Mutating an antibody Fv against a bacterial peptidoglycan-binding domain

The target was a peptidoglycan-binding domain-containing protein from Bacteria, possibly a single domain of it: AQAPHPKAEPVSLNGAAKPASRDLIAKIQQGLINIAYADVKVDGVAGQQTRNAIRAFEKHYRLPETGEPSEAVLKKLKSIGAL

Starting Fv, numbered sequentially along each chain: VH: DVQLQESGPSLVKPSQTLSLTCSVTGDSVDDDVSSWIRKFPGNRLEYMGYVNFLGKRIYNPSLKSRISITRDTSKNQYYLDLNSVTTEDTATYYCANKLTYYWGQGTLVTVSA VL: DIVLTQSPATLSVTPGNSVSLSCRASQSIGLNVHWYQQKSHESPRLLIKAASELESGIPSRFSGSGSGTDFTLSINSVETEDFGMYFCQQNAGGRRTFGGGTKLEIK

Modelled complex:
Amino acid sequence: AQAPHPKAEPVSLNGAAKPASRDLIAKIQQGLINIAYADVKVDGVAGQQTRNAIRAFEKHYRLPETGEPSEAVLKKLKSIGAL
Amino acid sequence: DVQLQESGPSLVKPSQTLSLTCSVTGDSVDDDVSSWIRKFPGNRLEYMGYVNFLGKRIYNPSLKSRISITRDTSKNQYYLDLNSVTTEDTATYYCANKLTYYWGQGTLVTVSA
Amino acid sequence: DIVLTQSPATLSVTPGNSVSLSCRASQSIGLNVHWYQQKSHESPRLLIKAASELESGIPSRFSGSGSGTDFTLSINSVETEDFGMYFCQQNAGGRRTFGGGTKLEIK
């Protein structure tokens, strides 16, 4: 059964089947703050500031430049000591 | 294997500037988040600050007016400058990469008249 | 600043016995704690990341637990090579801080 909320989007079709979890987003946000890479909040919400920071991070480390929170971004943050 | 090596003077006089170099092999300074940490007599550790891979510098506020952390990516090196030192700055100084994951050997710096 | 209080300051143990070292934070830091070992005349060595993630190459007798404000480093069956200083470090605030250390020594 669907868990409705007051509508973000029911399904993302931009190359991802599901939105990233709040926990994943928060960990990524924390990692970016820990290295002074972005002025974002750790709120588990992938707003435009978070997505812009992710895209810049992806570009620097030659990851696919999606701007979306992903396990690949989290793994890279861990590997450089951010978490 | 990543290796970090601190270098610089072991003795500095009060009021002078303490300048240290961290030389890195096995990893690129350009992609790193490089820290300086010091250990006082009595085993107290103090995080001094870092420079990230964008060149942004974040310092411990207690040192902010005296500290500068810089890097030279072409030499694969980081630097610590601490000005106006006093005997209370006597400590073993470490550089570290991946923020605080991997530490250099440490270098003892004594501040004495 | 977030203060980390480590206890005990010194812990004496006979090799083969197990020990637990405490790190308490002055405010919640989630899982944002690292643990380091520093033996005499050596630099600190990372043991545990993010409260419980064992660093590659560290013996499995080391483990970490806790969240929020109370964290523990456990060493099962202490070996003679384990004696030295242990530090916790928080990575959650705007400024990183270290605990005062626990000296693990032979009983």
């Amino acid at each position: 059964a669907q868990a409705p909320h007051p509508k973000a989007e029911p399904v993302s079709l931009n190359g991802a089947a599901k939105p990233a979890s709040r926990d994943l987003i928060a960990k990524i946000q924390q990692g970016l703050i820990n290295i002074a890479y972005a002025d974002v909040k750790v709120d588990g919400v992938a707003g435009q500031q978070t997505r812009n920071a992710i895209r810049a991070f992806e570009k620097h480390y030659r990851l696919p430049e999606t701007g979306e929170p992903s396990e690949a971004v989290l793994k890279k943050l861990k590997s450089i000591g951010a978490l | 294997d990543v290796q970090l090596q601190e270098s610089g003077p072991s003795l500095v006089k009060p009021s002078q500037t303490l300048s240290l170099t961290c030389s890195v092999t096995g990893d690129s300074v350009d992609d790193d988040v490089s820290s300086w940490i010091r250990k006082f007599p009595g085993n107290r550790l103090e995080y001094m600050g870092y420079v990230n891979f964008l060149g942004k510098r974040i310092y411990n506020p207690s040192l902010k007016s005296r500290i500068s952390i810089t890097r030279d990516t072409s030499k694969n090196q980081y630097y610590l400058d601490l000005n106006s030192v006093t005997t209370e700055d006597t400590a073993t100084y470490y550089c570290a990469n991946k923020l605080t994951y991997y530490w250099g050997q440490g270098t003892l710096v004594t501040v004495s008249a | 600043d977030i203060v980390l209080t480590q206890s005990p300051a010194t812990l004496s143990v006979t090799p083969g016995n197990s020990v637990s070292l405490s790190c308490r934070a002055s405010q919640s830091i989630g899982l944002n704690v690292h643990w380091y070992q520093q033996k005499s005349h050596e630099s600190p060595r990372l043991l545990i990341k993010a409260a419980s993630e064992l660093e590659s190459g560290i013996p499995s007798r080391f483990s970490g637990s806790g969240s929020g404000t109370d964290f523990t480093l456990s060493i099962n069956s202490v070996e003679t090579e384990d004696f030295g200083m242990y530090f916790c470090q928080q990575n959650a605030g705007g400024r990183r801080t270290f605990g005062g250390g626990t000296k693990l020594e032979i009983k």

All structures and binding effects below were computed, not measured.

Candidate 1. VL N91->D changed a CDR-L3 residue that had a backbone hydrogen bond to target N34 and also bonded to the backbone of target A82. Predicted affinity stood below that of the template, the best design so far and at this point the starting Fv. The aspartate made neither bond and only grazed target Q30 and N34. Unlike asparagine, its side chain cannot donate a hydrogen bond to a carbonyl, which may explain the loss.

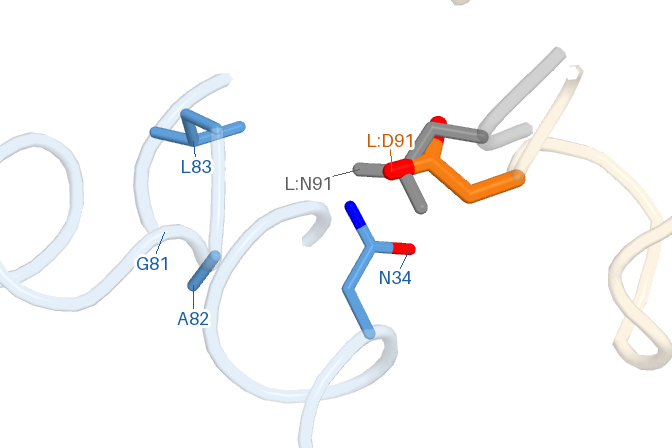
VL N91->D beside target N34, G81, A82 and L83, with the old side chain gray, the new one orange and the target blue. These views use one predicted model apiece and draw its polar contacts as dashes; a bond that most other predictions lack is treated as absent in the text.

Candidate 2. VL G94->T replaced a CDR-L3 glycine that had no steady contact with the target. Swapped into the template, it boosted predicted binding and was carried forward. The threonine made no steady contact either, so contacts did not explain the gain. A less flexible loop was one possibility.

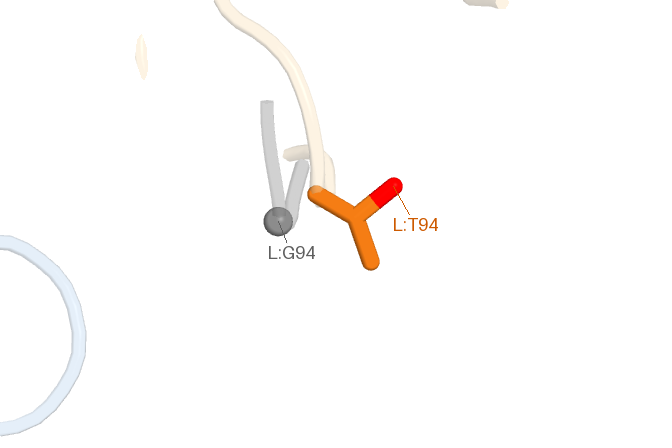
VL G94->T, with no target residue near enough to draw.

Candidate 3. VH F53->L, VH L99->I and VL R96->Q came together. In CDR-H2, F53 had rested against target I35, Y37, H60 and Y61. In CDR-H3, L99 had brushed target N34, I35 and I80 to A82, while R96 had hydrogen-bonded to the target N34 backbone. The variant probably bound about as strongly, and the template stayed. L53 kept only target Y37 and Y61, I99 settled against target N34, I35 and G81, and Q96 lost contact. Either gains offset losses, or these contacts mattered little.

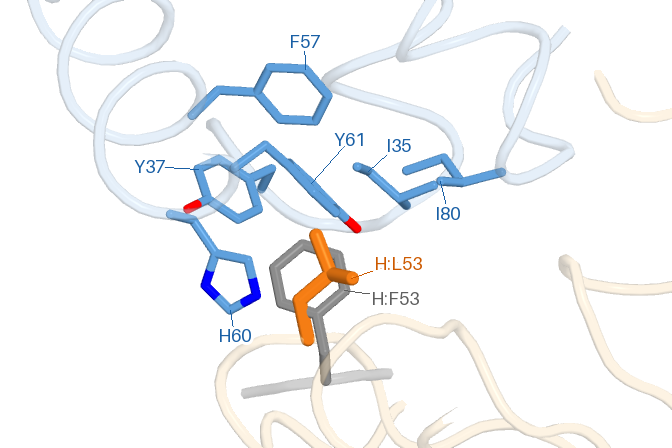
VH F53->L with target I35, Y37, F57, H60, Y61 and I80.

Candidate 4. VH Y50->D was paired with VH Y101->L. Y50, in CDR-H2, had hydrogen-bonded to the backbone of target N34 and A36 and lain against I35 and A36. Y101, in CDR-H3, had bonded to the target K78 backbone and covered G81. The model showed a loss in affinity, and both mutations were dropped. D50 had no steady contact, and L101 kept only target G81. Both were probably too short to reach the backbone as the tyrosines had.

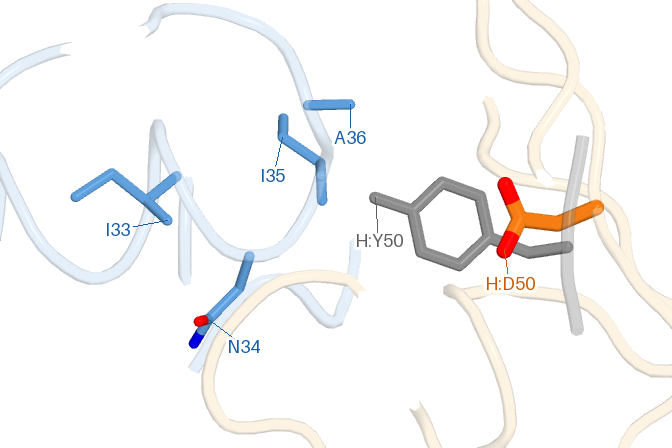
VH Y50->D with target I33, N34, I35 and A36.

Candidate 5. The mutations were VH Y101->E, VL A50->R and VL N91->H. Y101 had engaged target K78 and G81, A50 in CDR-L2 had grazed target L83, and N91 had bonded to target N34 and A82. The predicted interaction was undermined, so the template stayed. R50 leaned on target L83 and VH K98 gained a bond to the target S79 backbone, but E101 and H91 made no hydrogen bonds to the target. The VL E53 salt bridge to target K78 and the VL R96 bond to target N34 also disappeared. These polar losses probably outweighed the gains.

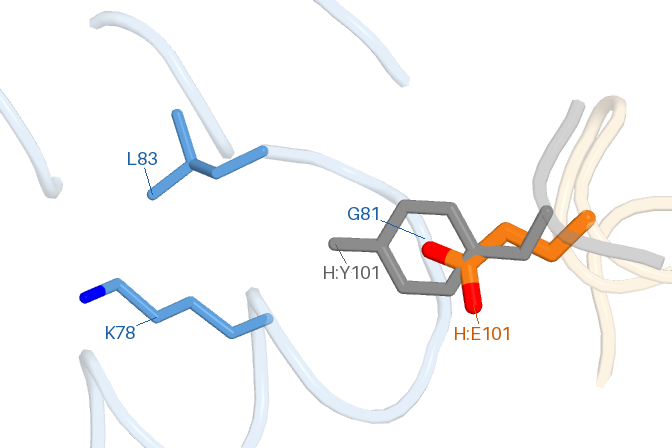
VH Y101->E with target K78, G81 and L83.

Candidate 6. VH F53->P and VL A92->I replaced the ring lying on target I35, Y37, H60 and Y61 and a CDR-L3 alanine that just reached target Q30. On this prediction, the pair made binding stronger, and it entered the template. P53 touched only target Y37 and H60, while I92 rested on target Q30. VH D30 gained a backbone bond to target H60, and VH K98 bonded to the target S79 backbone. A smaller residue at 53 may have let the loops seat better, though the added bulk at 92 could equally have helped.

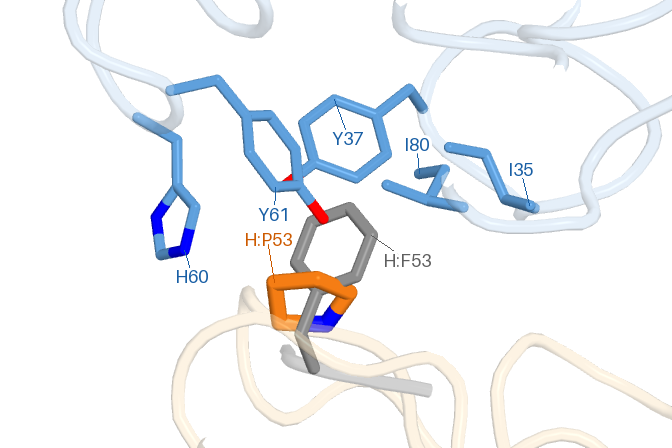
VH F53->P with target I35, Y37, H60, Y61 and I80.

Candidate 7. This combined VH V33->F, VH Y101->F and VL G93->A. V33, in CDR-H1, had touched target I35, Y101 had engaged target K78 and G81, and G93 had a backbone bond to target N34. Predicted affinity stood far below that of the template, which was retained. A93 kept its bond and F33 additionally reached target I80, but F101, lacking a hydroxyl, lost the K78 bond. VH D31 lost its bond to target H60, and VH Y50 let go of target A36. The bulky F33 may have displaced its neighbours, although its effect was not isolated.

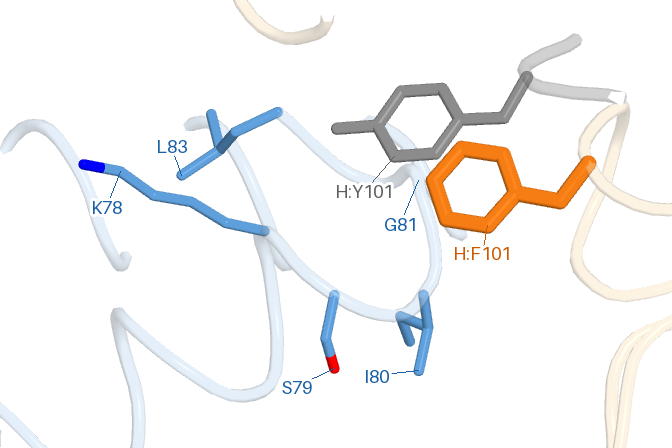
VH Y101->F with target K78, S79, I80, G81 and L83.

Candidate 8. VH L99->Q changed a leucine that sat against target G81. The change severely impaired predicted binding and was discarded. Glutamine kept that contact and added a hydrogen bond to the target N34 backbone, but the bonds from VH Y50 to target A36 and VH K98 to target S79 were lost. Since isoleucine had been tolerated in candidate 3, this site seemed to prefer a nonpolar side chain that left the surrounding bonds intact.

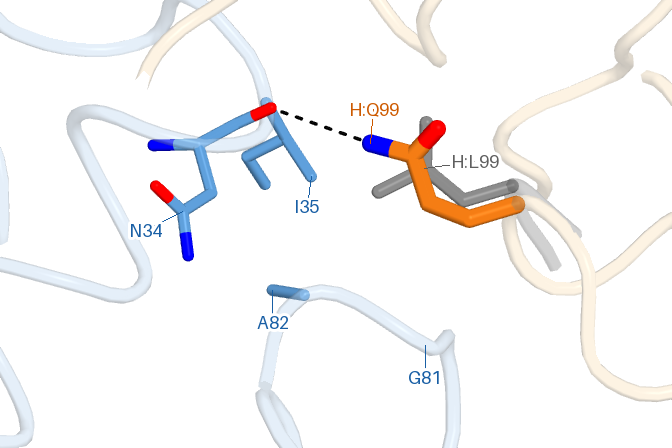
VH L99->Q with target N34, I35, G81 and A82.

Candidate 9. VH N52->L accompanied VL A50->I. N52, in CDR-H2, had hydrogen-bonded to the target I35 backbone, and A50 had lightly touched target L83. The variant probably bound much less strongly and was set aside. L52 lay against target I35 without bonding, and I50 contacted target K78 and L83. VH D30 and D31 lost their bonds to target H60, and VH V33 came off target I35. The new nonpolar contacts apparently could not replace the lost hydrogen bonds.

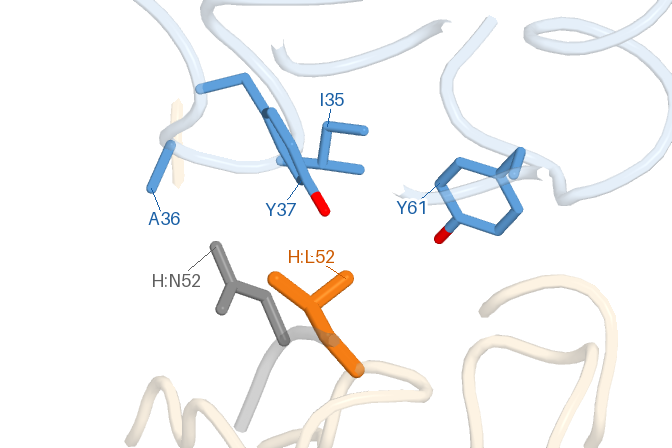
VH N52->L with target I35, A36, Y37 and Y61.

Candidate 10. VH L54->W and VL N91->L replaced a CDR-H2 leucine on target Y37 and the asparagine bonded to target N34 and A82. The model showed a large loss in affinity, and neither was kept. W54 spread over target I35, Y37, F57 and H60, but VH D31 lost its H60 bond and L91 only skimmed target N34. Like aspartate and histidine, leucine failed to reproduce the bonds at VL 91, a plausible part of the loss.

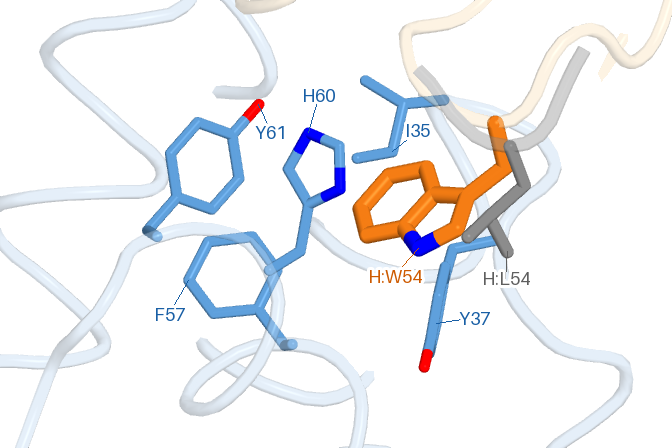
VH L54->W with target I35, Y37, F57, H60 and Y61.

Candidate 11. The mutations were VH D31->L, VH P53->L and VL R96->L. D31, in CDR-H1, had bonded to target H60 and held target Y61 by a backbone bond and packing. P53 had touched target Y37 and H60, and R96 had bonded to target N34. The predicted interaction was essentially undisturbed, and the template stayed. L31 kept only the Y61 contacts, L53 added target Y61, and L96 lost contact. New bonds from VH N52 to target A36 and VL N32 to target N34 may have compensated.

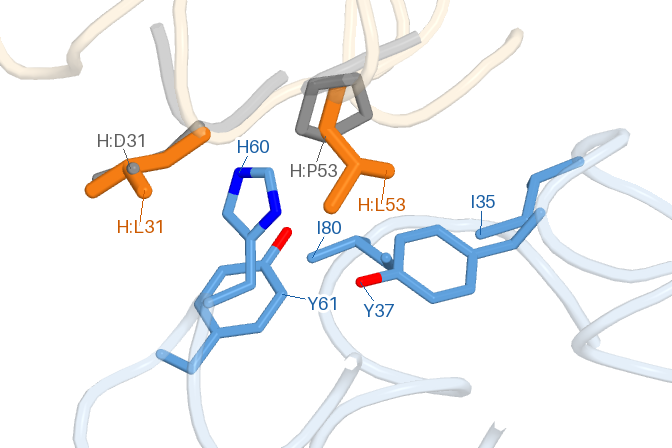
VH P53->L and VH D31->L with target I35, Y37, H60, Y61 and I80.

Candidate 12. VH Y50->V and VL G93->Y changed the tyrosine spanning target N34 to A36 and the glycine whose backbone bonded to target N34. On this prediction, binding became much weaker, and both were rejected. V50 made no steady contact, and Y93 scarcely reached target N34. VH D31 also lost its bond to target H60, and VH P53 left target Y37. Valine has neither the reach nor the hydroxyl of tyrosine, a likely contributor.

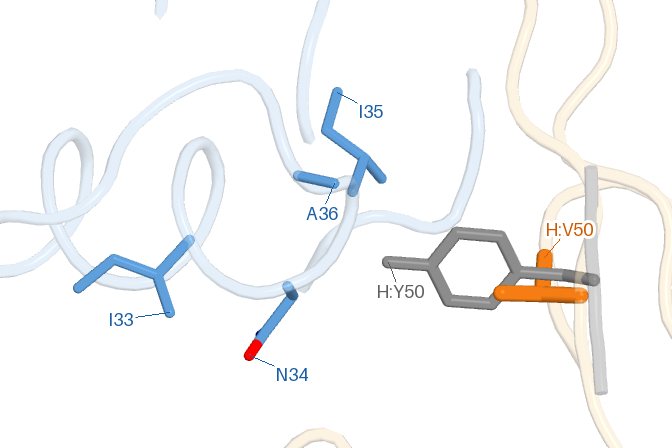
VH Y50->V with target I33, N34, I35 and A36.

Candidate 13. VH P53->S came with VL N32->A and VL G93->T. P53 had touched target Y37 and H60, N32 in CDR-L1 had brushed target Q30, N34 and L83, and G93 had its backbone bond to target N34. Predicted affinity stood above that of the template, and all three were carried forward. S53 hydrogen-bonded to target Y37 and Y61 and nestled against H60 and Y61. A32 and T93 had no steady contact, while VH Y50 and L99 closed onto target N34. A small hydroxyl plausibly suited the two target tyrosines, though the serine was never tested alone.

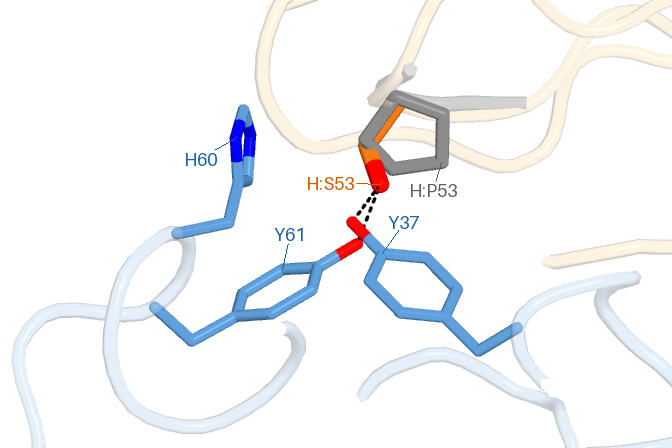
VH P53->S with target Y37, H60 and Y61.

Candidate 14. This combined VH D31->I, VH Y50->F and VH Y101->Q. D31 had engaged target H60 and Y61 and now also formed a salt bridge with target R62. Y50 had bonded to the backbone of target N34 and A36, and Y101 to that of target K78. The changes impaired predicted binding and were dropped. I31 kept only target Y61, F50 lay on target I35 and A36 without bonding, and Q101 barely reached target S79 and G81. The VL E53 salt bridge to target K78 also broke. Removing so many polar contacts was the likely cause.

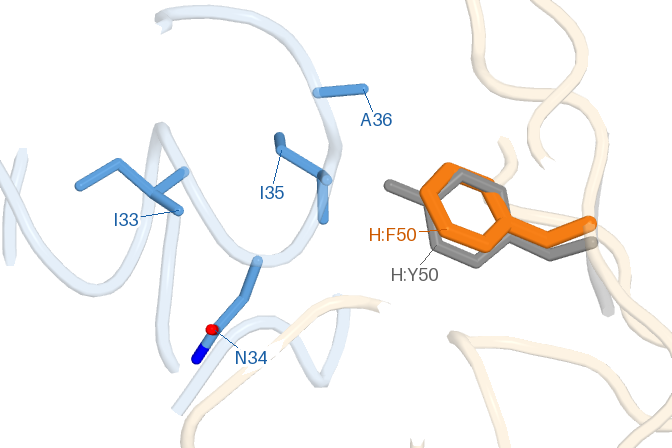
VH Y50->F with target I33, N34, I35 and A36.

Candidate 15. VH Y50->W alone replaced the tyrosine that lay along target N34, I35 and A36 and bonded to their backbone at N34 and A36. The variant probably bound far less strongly, so the template stayed. W50 still covered target I35 and A36 but made neither bond. VH I58 came off target A36, and VH L99 off target N34 and G81. Together with the aspartate, valine and phenylalanine variants, this suggested that the site needed a hydroxyl held at the reach of tyrosine.

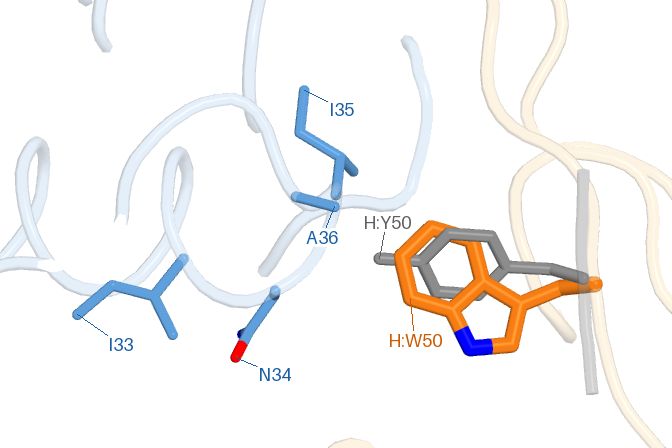
VH Y50->W with target I33, N34, I35 and A36.

Candidate 16. VH D30->I was paired with VH K98->L. D30 had a backbone bond to target H60, and K98 had bonded to the target S79 backbone and lain against I80. The model showed a loss in affinity, and neither was kept. Both new residues lacked steady contact, and the Fv shifted on the target. VH L99 picked up target I35 and A82, but VH D31 lost its bond to target Y61 and VH Y50 its hold on target N34. One or both original residues probably helped fix the orientation.

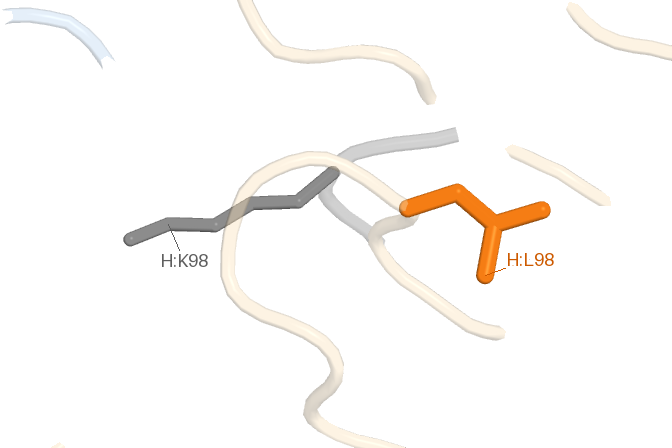
VH K98->L, with the old binder laid onto the new pose and no target residue near enough to draw.

The best design was candidate 13, carrying VH F53->S and VL N32->A, A92->I, G93->T and G94->T. It was predicted to bind far better than the starting Fv, with a confidently modelled interface.

Final sequence: VH: DVQLQESGPSLVKPSQTLSLTCSVTGDSVDDDVSSWIRKFPGNRLEYMGYVNSLGKRIYNPSLKSRISITRDTSKNQYYLDLNSVTTEDTATYYCANKLTYYWGQGTLVTVSA VL: DIVLTQSPATLSVTPGNSVSLSCRASQSIGLAVHWYQQKSHESPRLLIKAASELESGIPSRFSGSGSGTDFTLSINSVETEDFGMYFCQQNITTRRTFGGGTKLEIK

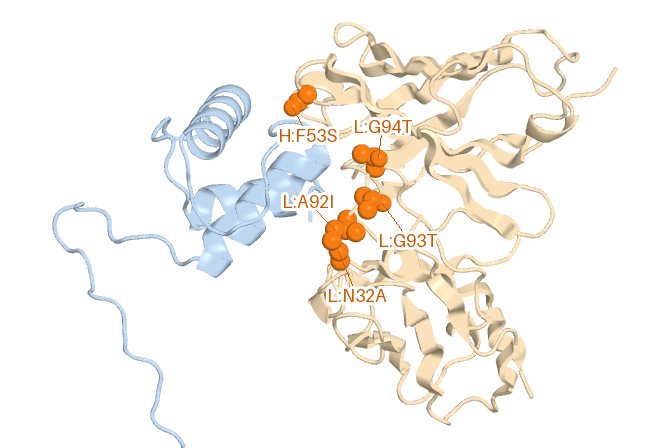
The final complex, with the target pale blue, the binder pale orange and side chains that differ from the start as orange spheres.

The predictions favored hydrogen bonds to the target backbone at N34 to A36, supplied by tyrosine at VH 50 and asparagine at VH 52 and VL 91. Replacing VH Y50 or VL N91 lowered predicted affinity even as single mutations, whereas VL R96 was replaced twice, alongside other mutations, with little net effect. Nonpolar VH V33 and I58 covered target I35 and A36.

At target Y37, H60, Y61 and R62, the predictions favored a small residue at VH 53, with serine in the best design, flanked by VH L54 and the useful but replaceable VH D31. At target K78 to G81, they favored lysine at VH 98, a nonpolar residue at VH 99 and tyrosine at VH 101, with VL E53 pairing with target K78. The evidence for VH 52, 53, 98 and 101 came only from combined mutations.

The predictions argued against trading backbone hydrogen bonds for nonpolar bulk, and against glutamine at VH 99. Large rings at VH 33 and 54 added contacts but appeared only in candidates predicted to bind much more weakly.